How does a small protein grip a surface where acidic side chains sit right beside aromatic rings? Carboxylates give up their water reluctantly unless offered a charge or a hydrogen bond, while rings favor close, nonpolar company. That is the problem on this largely loop-built patch of a DUF960 domain-containing protein from Enterococcus, and our binder is a nanobody. All structures and outcomes here come from prediction, and none from experiment.

The target: MFDNSQKRYVTRGVNTQISHQIQLACWRLIDRENQLDNELDYLQIFEFEVLTPRHLAIIHRQEEPERINRIIIELIECTILDTEKLWVIDDGSTQTMLLPEEY

The starting nanobody: DVQLQESGGGSVQAGGSLTLSCTASGLDSSRTDFGWYRQAPGKERELIATIFRNGNIKYKDSVQGRFIITRDNTGDNTKSTVTLQMNRLKPEDTAVYYCNTRDLRKGLSTWGQGTRVTVSS

The two are predicted to dock like this:
């Protein structure tokens, strides 16, 4: 899952509610798992917790094999985050970042 | 309730073939994805083949070109039969094979009980 040959897409809902810094952090988390040769589920789940005005916890989880990781990033100025959850789905041909309600 | 039943496991010599079958009922087959997983003794369960609701197929590199997944839905989409044709079997293919179905909209994942495949050298 999440082969380098697949095209990546982001929905309009994600682009309006989640700043590009946070989107890139989520893509990099997927790419890191691939670099470590860890098995990726086709649904990648991200959950967000604002710790301070400058620090965001990102919880990255998948269902099978069950995996959960937590990282903290330092936010740049003017960051937008209007949602607590984000999905990335591999549908066999493309990779799409979307809000769960958009599915 | 979704029900899954695997069949077709058994023992075979290296180089042989087996066909696994998974019959699923109690679901909407137009909205579900299917996966074949396997678990060798002492190892984590691994995904080896997926057939998505859109008909796209993915294989793990270790089985690509040897295994063939197919899916046949009833016309009313209430039942599916998913098969895994396993060719040129190797001793390292020895495992319990599980069929899995997911409906991401409902957050549902259902597993079969598994079928054992043993490949002798």
């Amino acid at each position: 899952m999440f082969d380098n040959s697949q095209k990546r897409y982001v929905t309009r809902g994600v682009n309006t509610q989640i700043s590009h810094q946070i989107q890139l952090a989520c893509w990099r988390l997927i790419d890191r798992e691939n670099q470590l040769d860890n098995e990726l589920d086709y649904l990648q789940i991200f959950e967000f917790e604002v710790l301070t005005p400058r620090h965001l916890a990102i919880i990255h989880r998948q269902e099978e094999p069950e995996r959960i990781n937590r990282i903290i990033i330092e936010l740049i100025e003017c960051t937008i985050l209007d949602t607590e959850k984000l999905w990335v789905i591999d549908d066999g041909s493309t990779q799409t970042m979307l809000l769960p309600e958009e599915y | 309730d979704v029900q899954l039943q695997e069949s077709g496991g058994g023992s075979v010599q290296a180089g042989g073939s087996l066909t696994l079958s998974c019959t699923a009922s109690g679901l909407d087959s137009s909205r579900t994805d299917f996966g074949w997983y396997r678990q060798a003794p002492g190892k984590e369960r691994e995904l080896i083949a997926t057939i998505f609701r859109n008909g796209n197929i993915k294989y793990k590199d270790s089985v690509q070109g040897r295994f063939i997944i197919t899916r046949d839905n009833t016309g009313d989409n209430t039942k599916s039969t998913v098969t895994l044709q396993m060719n040129r079997l190797k001793p390292e293919d020895t495992a319990v094979y599980y069929c899995n179905t997911r409906d991401l909209r409902k957050g549902l994942s259902t597993w079969g009980q598994g079928t054992r495949v043993t490949v002798s050298s």

Numbering runs sequentially along each chain, without an antibody scheme. Mutations are always in the binder, and each variant is compared with the working design, the best so far.

We begin with R53S in CDR2, where the arginine lies against target Tyr103 and hydrogen-bonds to it. Predicted binding is stronger, so this becomes the working design. The serine makes no lasting contact, while binder Leu104 now reaches target Leu43. The arginine seems dispensable, though the contacts don't clearly explain the gain.

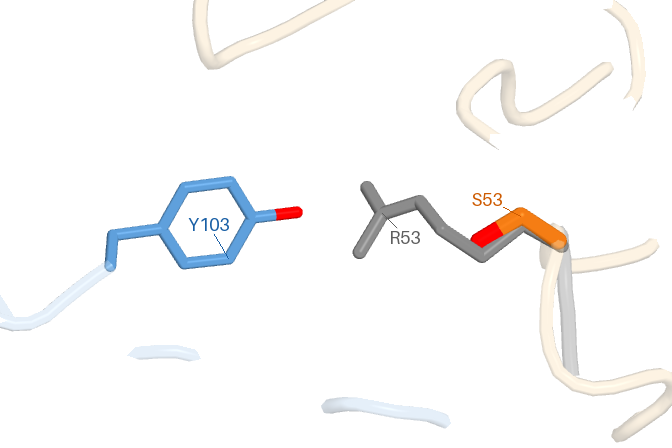
R53S near target Tyr103, with the old side chain gray, the new one orange and target residues blue. In every panel, a dashed line is a polar contact in that particular model; some don't hold up in repeat predictions, and the text doesn't count them.

G107R adds a long, charged side chain in CDR3, where glycine had no steady partner. The variant is predicted to bind better and is kept. Arg107 forms a salt bridge with target Glu63 and rests on Trp87, which probably outweighs its closeness to the target's positive Lys85.

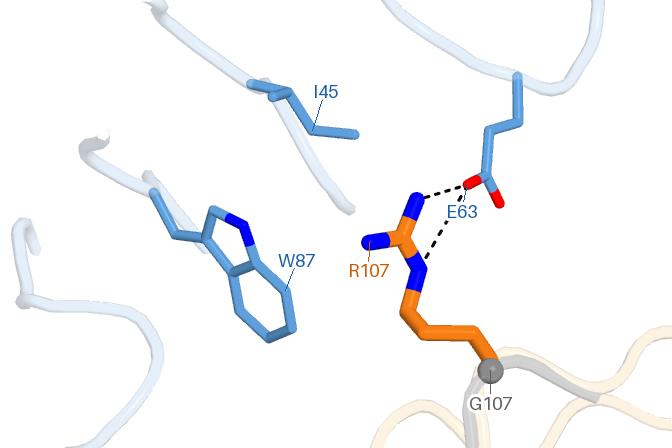
G107R with target Ile45, Glu63 and Trp87.

F52Y, N54R, N56R and R102V come together. In CDR2, Phe52 touches target Met1, Tyr42, Asp91 and Gly92; both asparagines hydrogen-bond to the backbone of target Asp91, with Asn56 also reaching Gly92 and Ser93. In CDR3, Arg102 pairs with target Asp41 and Glu63 and leans on Tyr42. By the model, this variant is far less likely to bind. No reliable pose emerges, and the blame can't be divided from this result alone.

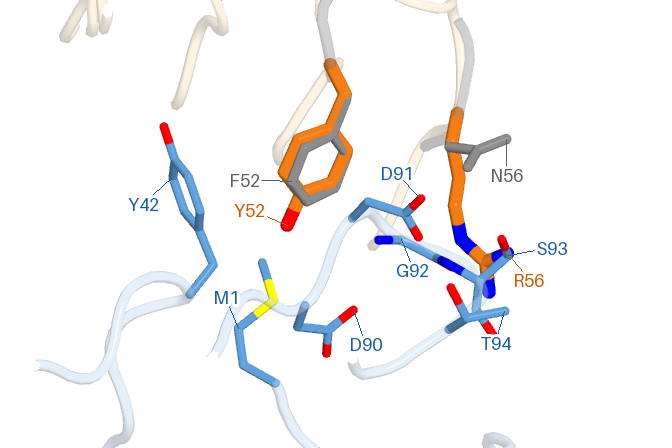
F52Y and N56R overlaid on the working design's pose, near target Tyr42 and Asp90 to Thr94.

The next variant combines T50E, F52Q, N56G and L104G. Besides Phe52 and Asn56, it replaces Thr50, which touches target Met1, and Leu104, which sits among target Tyr42, Leu43 and Tyr103. Predicted binding is much weaker, and the model cannot place the nanobody with confidence. Stripping nonpolar surface while adding acid near an acidic site is a plausible cause.

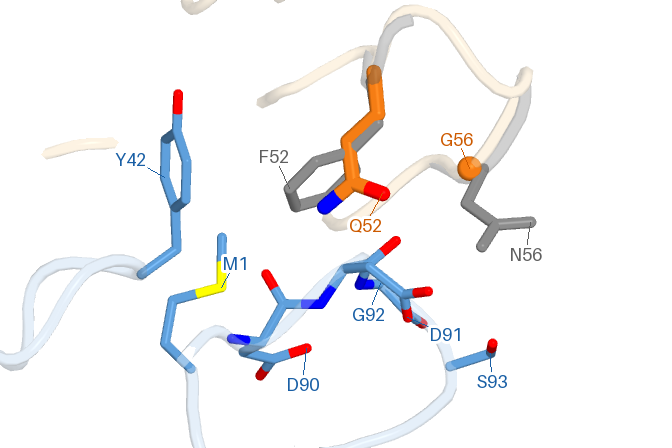
F52Q and N56G overlaid on the working design's pose, near target Met1, Tyr42 and Asp91.

R107L swaps the arginine that contacts target Glu63 and Trp87 for leucine. The variant is predicted to bind worse. Leucine keeps the Trp87 contact, and binder Ser109 picks up a hydrogen bond to Glu63, but in this setting that apparently doesn't repay the lost salt bridge.

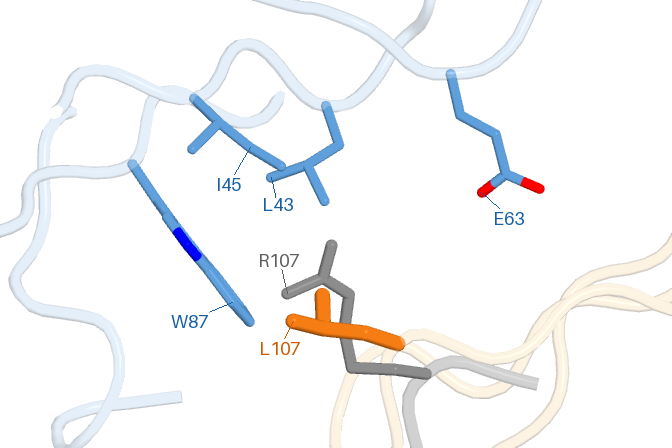
R107L with target Leu43, Ile45, Glu63 and Trp87.

R31K, T32P and D33N alter CDR1, while R107G removes that same arginine. Arg31 and Thr32 have no regular target partners; Asp33 touches and hydrogen-bonds to target Tyr42. The model rates binding as less likely. Asn33 still touches Tyr42 but loses the hydrogen bond, and positions 31, 32 and 107 hold nothing. Either the missing bond or the missing arginine could contribute.

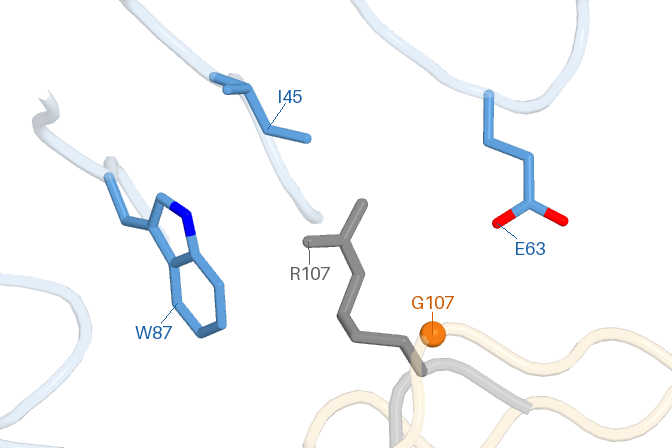
R107G with target Ile45, Glu63 and Trp87.

R102V is now tested alone, removing the arginine that spans target Asp41 and Glu63 beside Tyr42. Predicted binding falls sharply, with no dependable pose. Valine is too short to span those acids and has no charge to offer them, so Arg102 looks like an anchor. This mutation could by itself account for the collapse of the earlier variant containing it.

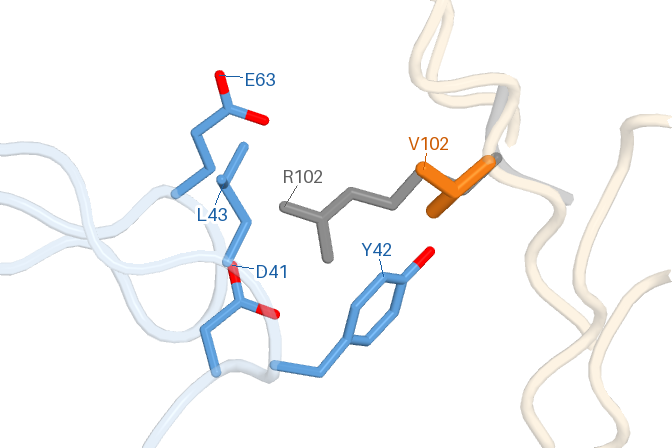
R102V overlaid on the working design's pose, with target Asp41, Tyr42, Leu43 and Glu63.

D33T replaces the aspartate that hydrogen-bonds to target Tyr42. This variant is less likely to bind, by the model. Threonine touches the ring without making the bond, and binder Arg105 loses contact with target Tyr103. Its hydroxyl, closer to the backbone, may lack the necessary reach.

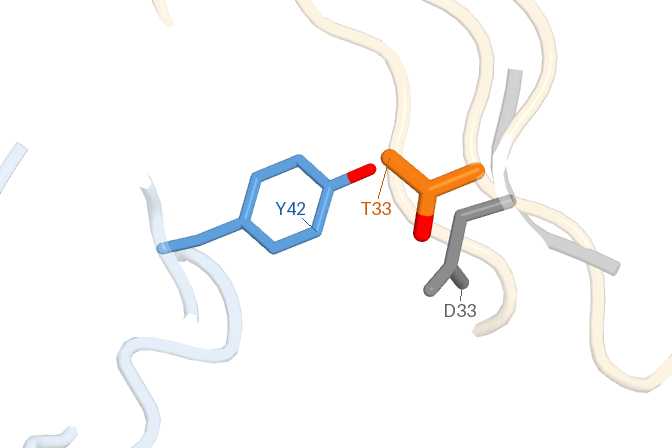
D33T beside target Tyr42.

R102T and L104R take the arginine away from target Asp41 and Glu63 and put another where leucine meets target Tyr42, Leu43 and Tyr103. The variant is predicted to bind far worse and finds no convincing pose. A positive charge further along the loop evidently can't stand in for Arg102, and it may also suit that nonpolar spot poorly.

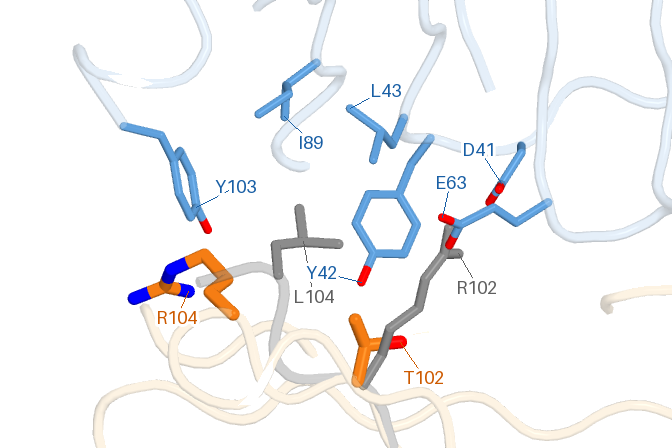
R102T and L104R overlaid on the working design's pose, near target Asp41, Leu43, Glu63 and Tyr103.

D33N, F34M, S53R and K58L span CDR1 and CDR2. Asp33 bonds to target Tyr42, while Phe34 and Ser53 have no stable contacts. Lys58 pairs with target Asp3 and Asp90, hydrogen-bonds to Gln6, and touches Met1 and Gly92. Predicted binding strengthens, and the whole set joins the working design.

Asn33 now hydrogen-bonds to both target Tyr42 and Tyr103, Arg53 returns to Tyr103, and Met34 makes no steady contact. Leu58 gives up the polar links and lies against target Met1, Tyr42 and Gly92. Binder Thr50 shifts from Met1 to Tyr42, and Asn56 gains a hydrogen bond to target Asp91. A closer fit around the tyrosines may explain the gain, but no single mutation can claim it.

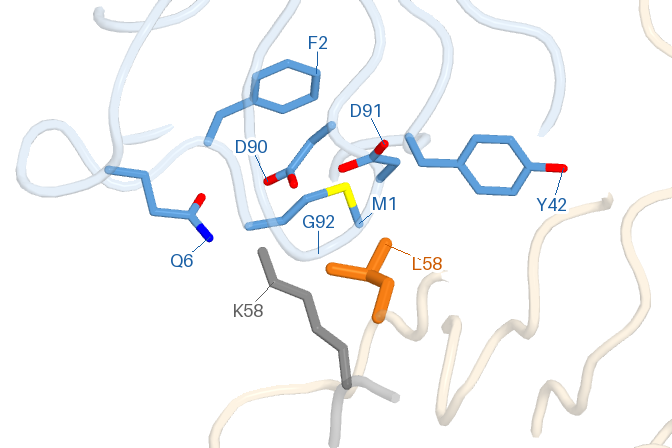
K58L with target Met1, Gln6, Tyr42, Asp90 and Gly92.

R53S and L104M replace the arginine resting on target Tyr103 and the leucine now touching target Tyr42, Leu43, Trp87 and Tyr103. Predicted binding is about the same, so the working design stands. Serine only grazes Tyr103, and methionine keeps the leucine's partners except Trp87. A few contacts elsewhere drop out, but another nonpolar chain seems tolerable at 104.

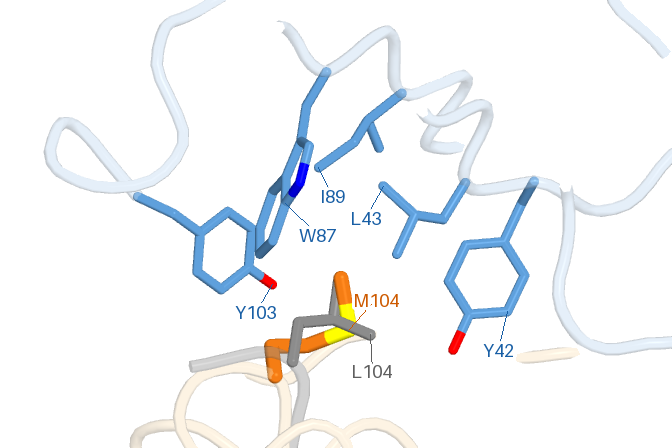
L104M among target Tyr42, Leu43, Trp87 and Tyr103.

F52L exchanges the ring lying against target Tyr42 and Asp91 for an aliphatic chain. The model sees little difference in binding, and Phe52 stays. Leucine touches both residues too, with some reshuffling nearby, which suggests that nonpolar bulk matters more here than aromaticity.

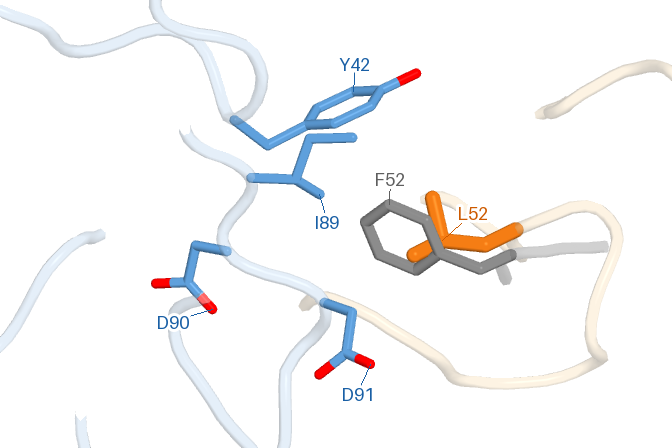
F52L with target Tyr42, Ile89, Asp90 and Asp91.

T50Y and R107I change the threonine touching target Tyr42 and the arginine paired with target Glu63, now also near the like-charged Arg61. Predicted binding is far weaker. Tyr50 still meets Tyr42, but Ile107 holds nothing, although binder Ser109 bonds to Glu63. The tyrosine may be too bulky, or isoleucine, branched near the backbone, may be the wrong shape to reach target Trp87.

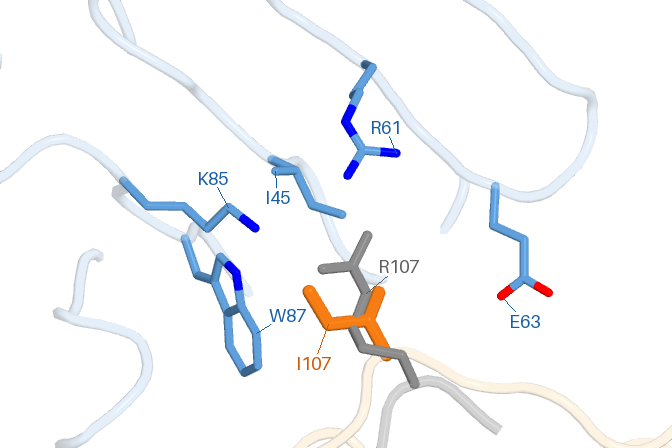
R107I with target Arg61, Glu63, Lys85 and Trp87.

F52P puts proline in place of the ring that contacts target Tyr42 and Asp91. By the model, binding becomes much less likely. Proline holds neither partner, and binder Asn33 loses its bond to target Tyr103. It probably leaves a gap and may distort CDR2 as well.

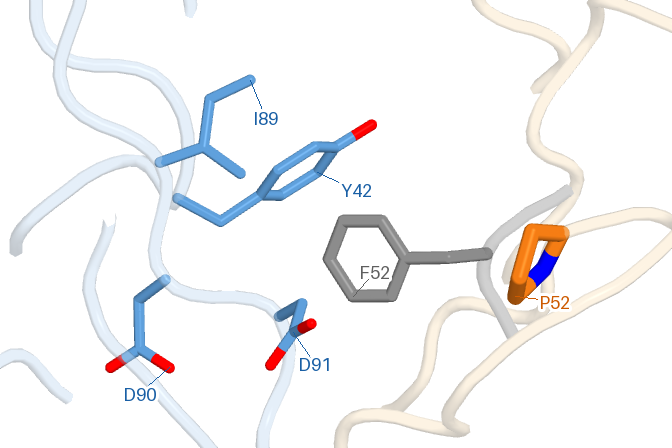
F52P with target Tyr42, Ile89, Asp90 and Asp91.

T50I and R107L revisit the threonine on target Tyr42 and the arginine between target Arg61 and Glu63. This pair is predicted to bind better, and both are carried forward. Ile50 lies against Tyr42 and Leu107 against target Trp87, ending the like-charge encounter, while binder Tyr37 gains contact with target Asp41. R107L alone weakened predicted binding earlier, so the difference may come from Ile50 or from the mutations adopted since.

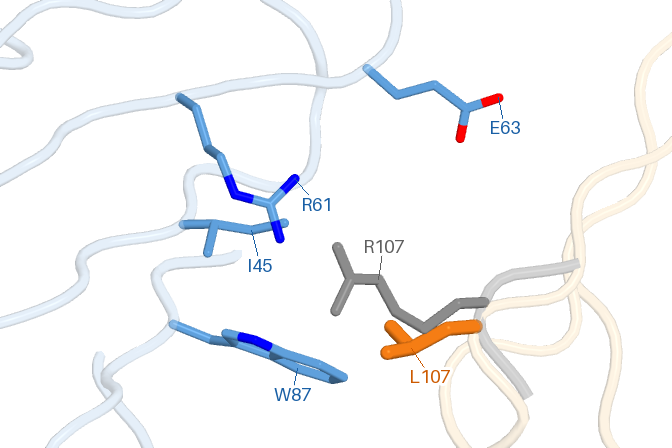
R107L with target Ile45, Arg61, Glu63 and Trp87.

R53K replaces the arginine against target Tyr103 with lysine. Predicted binding is essentially unchanged, and the arginine stays. Lysine makes the same contact, consistent with an undemanding position.

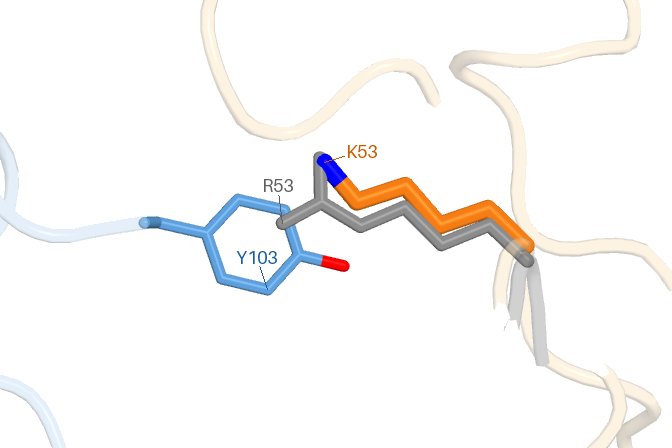
R53K beside target Tyr103.

The best design overall is therefore the one completed by T50I and R107L. It differs from the start by D33N, F34M, T50I, K58L and G107L, and it is predicted to bind far better, with a confidently modelled interface.

Its sequence: DVQLQESGGGSVQAGGSLTLSCTASGLDSSRTNMGWYRQAPGKERELIAIIFRNGNILYKDSVQGRFIITRDNTGDNTKSTVTLQMNRLKPEDTAVYYCNTRDLRKLLSTWGQGTRVTVSS

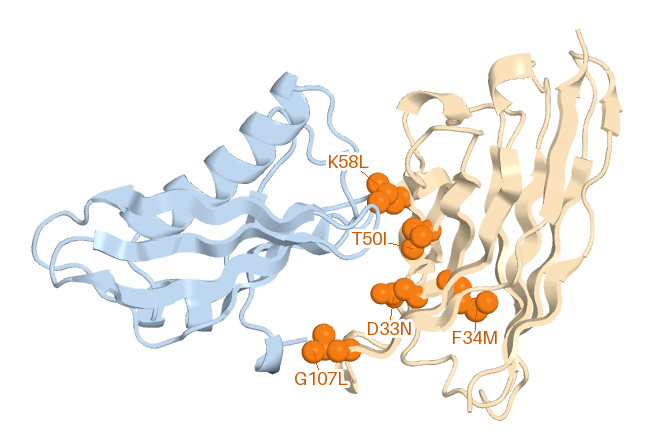
The final complex, with the target pale blue, the binder pale orange and side chains that differ from the start as orange spheres.

So what does this target want? The predictions favor, above all, an arginine at binder position 102, bridging target Asp41 and Glu63. Around it they favor nonpolar side chains: isoleucine at 50 and phenylalanine or leucine at 52 against target Tyr42, leucine at 58 by target Met1 and Gly92, and leucine or methionine at 104 near target Leu43 and Tyr103. The support for positions 50 and 58 comes only from combined mutations.

Position 107 does best when it reaches the target, with arginine at Glu63 or leucine at Trp87, depending on the background. Position 33 appears to need a hydrogen bond to one of the target tyrosines, while 53 is forgiving. Binder Asn56 holds target Asp91, and framework Glu44, Arg45 and Lys60 add salt bridges to target Arg67, Glu64 and Glu39, respectively.

The predictions argue against replacing Arg102 with a short, uncharged residue, and against proline at 52 or threonine at 33. They also counsel caution with stripping the nonpolar contacts at 52 and 104, and with pairing tyrosine at 50 with isoleucine at 107.